Editing a minibinder against an Rrf2 family transcriptional regulator

The target is an Rrf2 family transcriptional regulator from Gemmatimonadota.

Target sequence: MRITTWAEYGLICALHLSRRLGEGPVTGRDLAARERLPADYVEQILLRLRRAGIVSSTRGAKGGYVLARDPEEVTVREVISASEHGTFDLHCVSHPVAEERCSESQNCSIRPVWMMLQQRIDDALESVRLSDLLLDESEVRARVGLPVLQD

Starting binder sequence: SGLTPEQEEQIEFFFENSESFFESLPYYAYLIYLDFLDDVEAGGDIEEIRQDFIEDMEKALGMRERAKEDYPKQYKELLEKIARENAENQ

Every structure and every effect on binding described here is a computational prediction, not a measurement.

Problem: The first mutant carries D56G in helix 2 of the binder. How does it compare with the starting design?

Solution: It gives a predicted gain and becomes the parent sequence, on which further edits are made. D56 forms a salt bridge with target R59, whereas glycine makes no lasting contact. Elsewhere, binder Q10 gains a hydrogen bond to target W114 and binder F14 meets target L90, while binder N17 loses its hydrogen bond to target H95. The benefit may come from this wider adjustment.

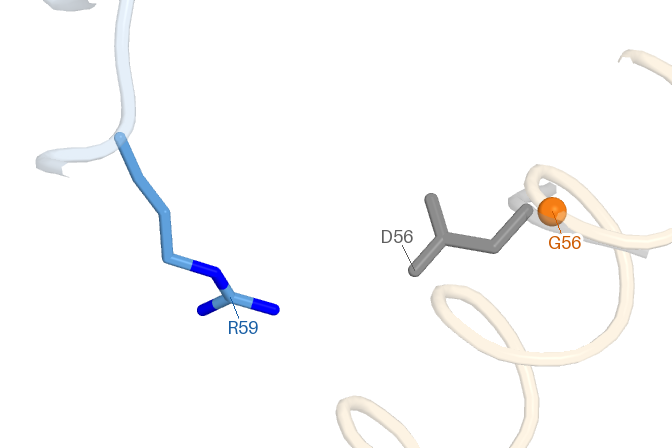
D56G beside target R59, with the old side chain in gray, the new one in orange and the target in blue. These views use one predicted model apiece and draw its polar contacts as dashes; only those that persist from model to model count as bonds in the text.

Problem: What does D35N, in binder helix 1, do?

Solution: It causes a large predicted loss and is discarded. D35 forms salt bridges with target R50 and R51, and with asparagine the binder can no longer be placed reliably. Asparagine is similar in size but neutral, which suggests that the negative charge is what matters.

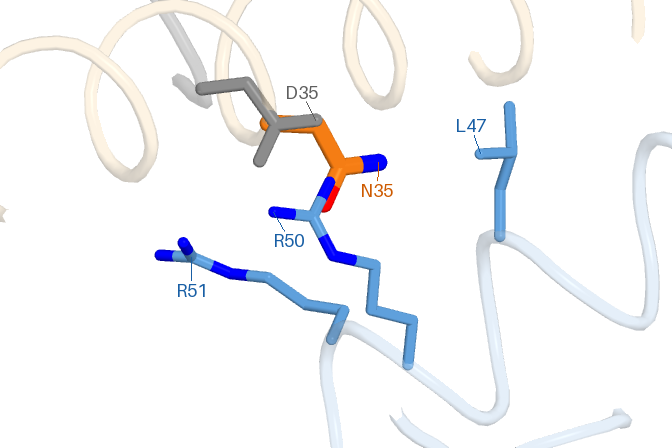
D35N with target L47, R50 and R51.

Problem: How does a mutant combining E6K, E9R and L25Q, all in binder helix 1, fare?

Solution: The predicted loss is large, so the parent sequence stays. Binder E6 pairs with target R101 and rests against target V97, while binder E9 and L25 only graze target V97 and Q44, respectively. The mutant has no dependable binding arrangement. Lysine could repel target R101, but the three effects cannot be separated.

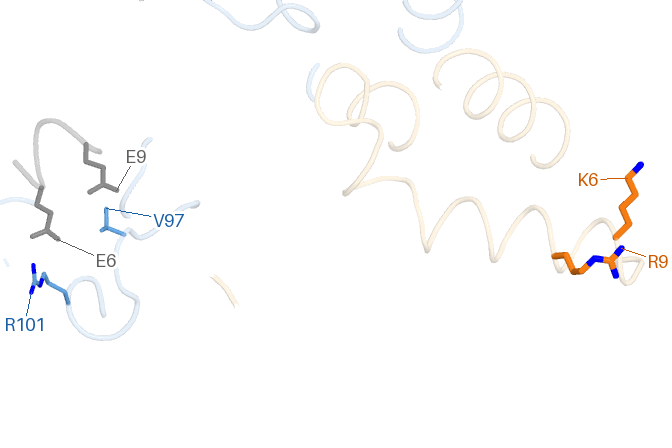
E6K and E9R laid onto the earlier design's pose, with target V97 and R101.

Problem: Suppose F15W and F21I in binder helix 1 are joined by M63H in helix 2. What follows?

Solution: A large predicted loss follows, and the set is dropped. In the parent sequence, F15 lies against target M1, F21 against target D40 and Y41, and M63 against target D40, E43 and Q44. Reshaping them all leaves the binder's position uncertain, and this mutant alone cannot show which edit is responsible.

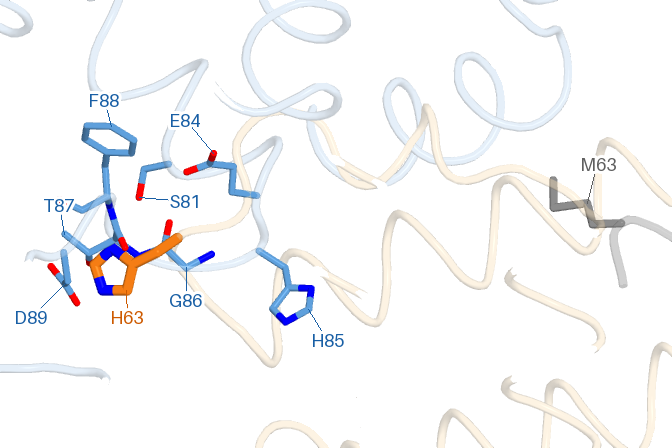
M63H with target residues including E84, H85 and F88.

Problem: What is the effect of Q10E in binder helix 1?

Solution: Predicted binding is essentially unchanged, and Q10 stays. Glutamine touches target H91, V97 and W114, hydrogen bonding to the last. Glutamate keeps only the packing against W114, and binder I11 loses its contact with that residue. These lost interactions seem to contribute little.

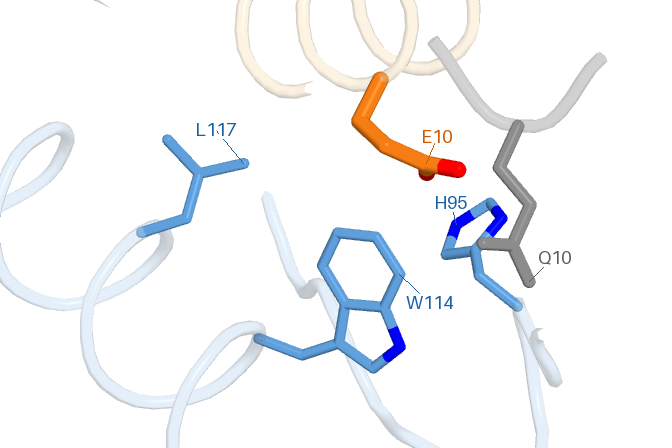
Q10E with target H95, W114 and L117, the old binder laid onto the new pose.

Problem: How does the design respond to M63I in binder helix 2?

Solution: It suffers a large predicted loss, and methionine is retained. M63 lies along target D40, E43 and Q44, whereas the mutant finds no convincing fit. A flexible, unbranched methionine may follow this polar surface in a way that the shorter, branched isoleucine cannot.

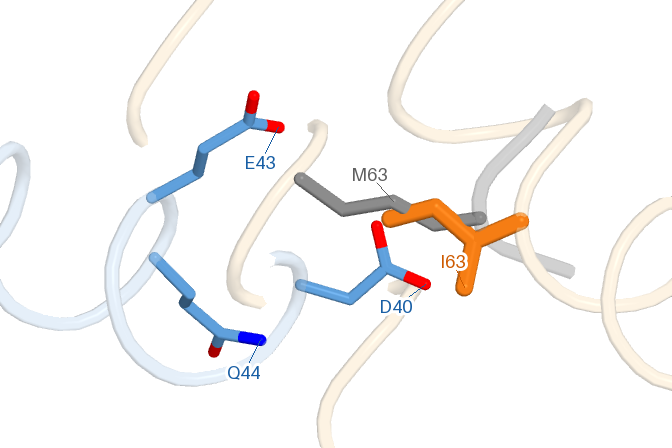
M63I with target D40, E43 and Q44.

Problem: D35Y puts an aromatic ring in binder helix 1. What is the result?

Solution: The result is a large predicted loss, so D35 remains. Tyrosine cannot reproduce the salt bridges to target R50 and R51, and the modelled complex becomes unreliable. A small neutral replacement and a bulky one both fare poorly, which strengthens the case for charge.

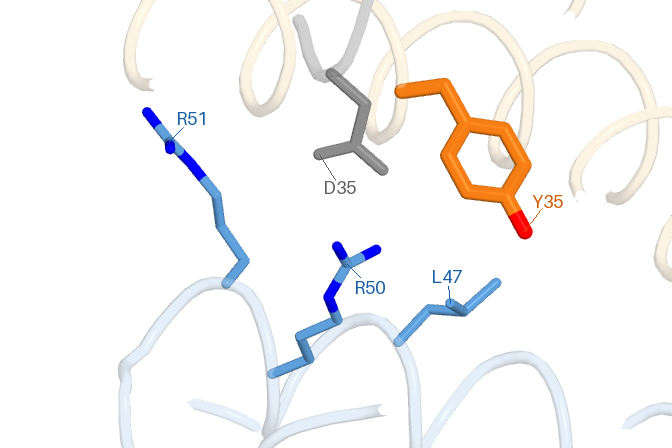
D35Y with target L47, R50 and R51.

Problem: What happens with I32S in binder helix 1?

Solution: The mutant shows a large predicted loss and is set aside. I32 only brushes target L47, yet with serine the binder has no well-defined placement. So light a contact hardly explains the outcome. Isoleucine may support the binder's own hydrophobic packing, which a small polar residue would weaken.

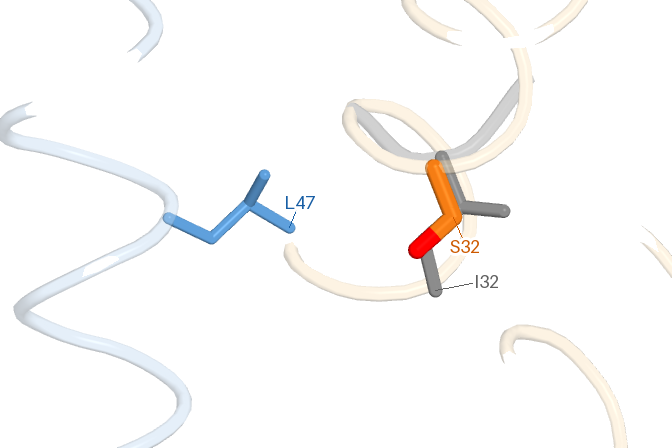
I32S with target L47.

Problem: How does D52Q, in binder helix 2, compare with the parent sequence?

Solution: The two are about level in predicted binding, and the edit is not adopted. The salt bridge from D52 to target R59 gives way to a hydrogen bond and packing with the same arginine. A neutral polar partner appears sufficient here.

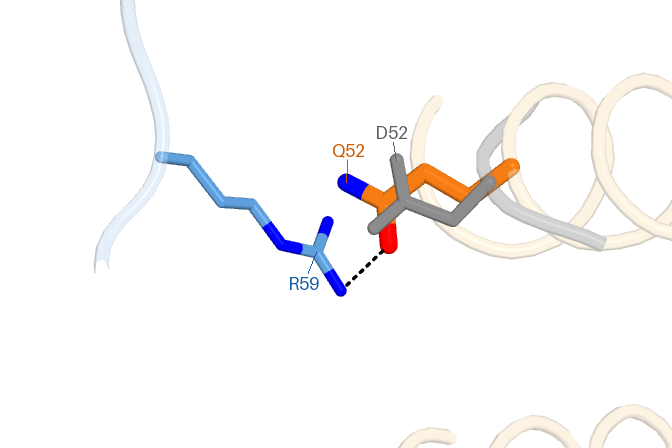
D52Q with target R59.

Problem: A mutant has E19D and L34V in binder helix 1 and K59R in helix 2. What do they do together?

Solution: They bring a large predicted loss, and none is kept. Binder E19 forms a salt bridge with target R48 and meets target W6 through packing and a backbone hydrogen bond. Binder L34 leans on target R51, and binder K59 pairs with target E43. No trustworthy complex emerges for the mutant. Every charge is preserved, so reach or shape probably matters at one or more of these positions.

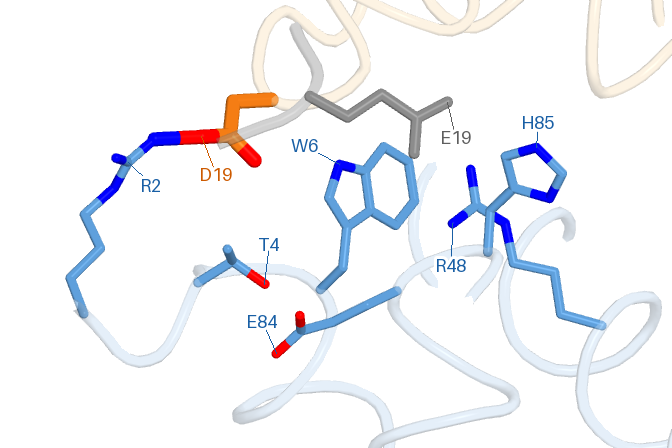
E19D with target residues including W6 and R48.

Problem: Where does L25G, in binder helix 1, leave the design?

Solution: It leads to a large predicted loss, so leucine stays. L25 has only a glancing contact with target Q44, which does not explain why the mutant's placement is so uncertain. Glycine may loosen the helix or remove packing within the binder.

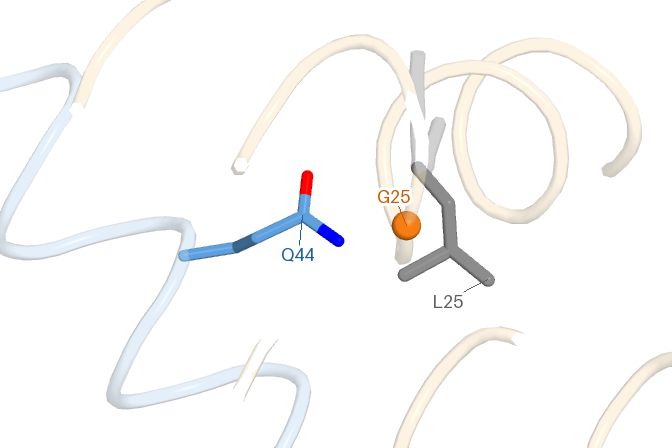
L25G with target Q44.

Problem: What does F21I, in binder helix 1, do on its own?

Solution: It yields a predicted gain and joins D56G in the parent sequence. Phenylalanine contacts target D40 and Y41, while isoleucine keeps only Y41. Binder Q74 also gains a hydrogen bond to that tyrosine, which may account for the benefit. The earlier loss with F15W, F21I and M63H therefore probably arises from the other edits or from the combination.

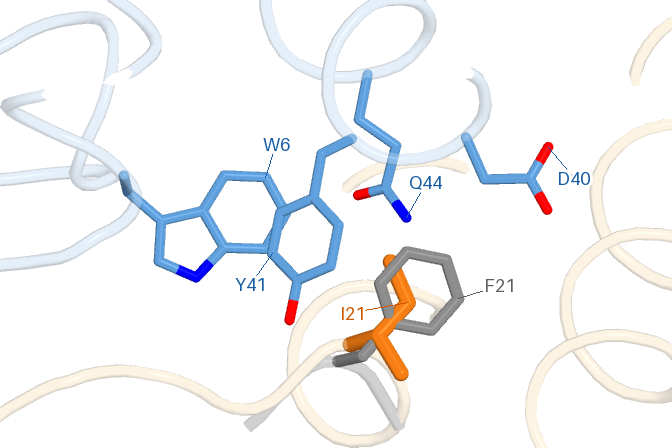
F21I with target W6, D40, Y41 and Q44.

Problem: How does D38N in binder helix 1 turn out?

Solution: A large loss is predicted, and the edit is rejected. D38 forms a salt bridge with target R51, and the neutral amide leaves the binder without a reliable position. As with binder D35, this arginine seems to need an acidic partner.

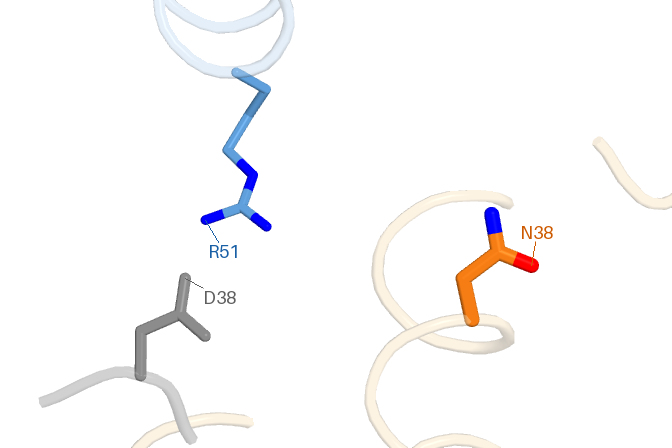
D38N laid onto the earlier design's pose, with target R51.

Problem: S18A removes a hydroxyl group from binder helix 1. What is the outcome?

Solution: It is a predicted loss, and serine is kept. S18 skims target T4, T5 and W6, whereas alanine settles against T4. Binder D70 also ceases to sit near the like-charged target D40. Both changes look harmless or helpful, so the contacts do not explain the loss.

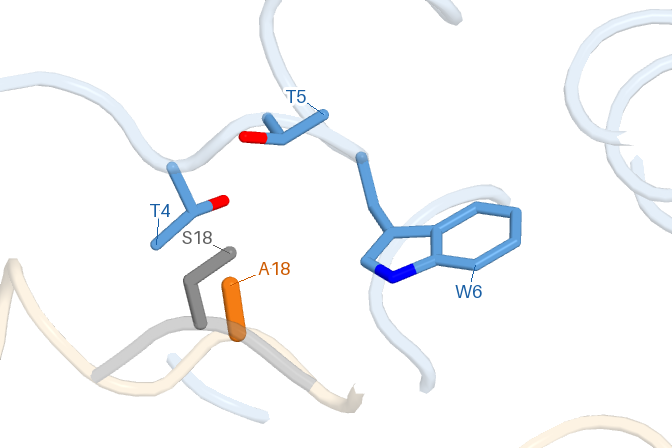
S18A with target T4, T5 and W6.

Problem: What comes of Y75H in binder helix 2?

Solution: The prediction shows no appreciable change, and the parent sequence stands. Neither side chain has a persistent contact with the target, which fits the outcome. Binder Q7 newly touches target I110, without evident benefit.

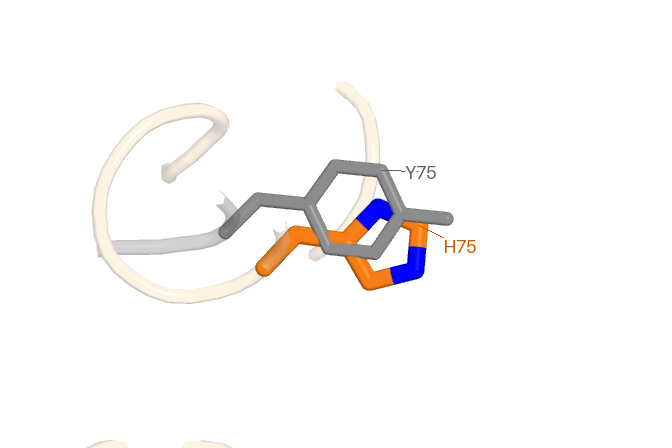
Y75H, with no target residue close enough to be drawn.

Problem: How does a mutant with I21F in binder helix 1, plus I49V and Y75L in helix 2, perform?

Solution: It achieves a predicted gain, and all three edits are kept. The binder shifts on the target, and the restored F21 contacts target W6, D40 and Y41, where isoleucine reaches only Y41. Binder positions 49 and 75 make no lasting target contact before or after. Binder E16 gains a salt bridge to target R2, and binder N17 and S20 gain hydrogen bonds to target T5 and W6, respectively. Binder Y71 and Q74 let go of target Y41, and binder D70 is no longer near target D40. The helix 2 edits may act indirectly through the binder's shape, but no single edit can be credited.

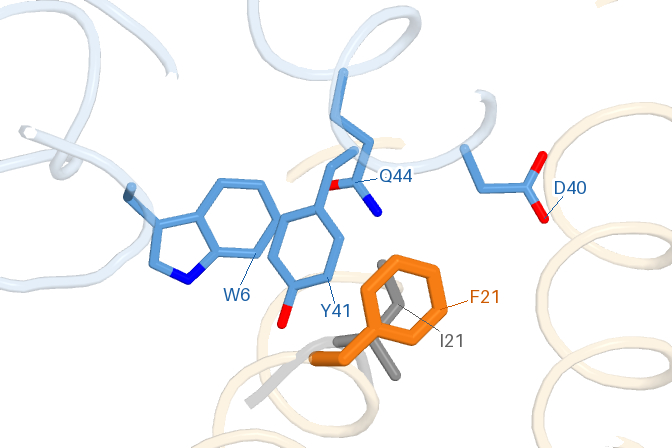
I21F with target W6, D40, Y41 and Q44.

This last mutant is the best design overall, with a confidently modelled interface and a large predicted gain over the start. Its net edits are I49V, D56G and Y75L.

Final binder sequence: SGLTPEQEEQIEFFFENSESFFESLPYYAYLIYLDFLDDVEAGGDIEEVRQDFIEGMEKALGMRERAKEDYPKQLKELLEKIARENAENQ

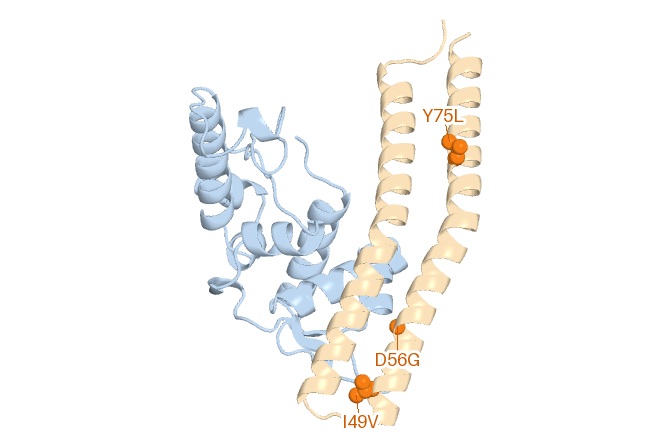
The whole final complex, with the target in pale blue, the binder in pale orange and side chains that differ from the start as orange spheres.

Against this target, the predictions favor acidic side chains at binder positions 35 and 38, facing the patch formed by target R50 and R51, and a flexible methionine at 63 along target D40, E43 and Q44. Aromatic and aliphatic binder residues Y27, Y28, L31 and L34 cover the target helix from Q44 to R51, although none is edited alone. Binder position 21 suits a hydrophobic residue against target Y41, with the choice of phenylalanine or isoleucine apparently depending on the rest of the design. Around these, binder E16, K59 and R66 complement the charges of target R2, E43 and D40, respectively. Serine is preferred to alanine at binder position 18, while the positions facing target R59 are more forgiving.

The predictions argue against neutralizing binder D35 or D38, putting isoleucine at 63, or trading L25 or I32 for small or polar residues, however slight their contact with the target appears.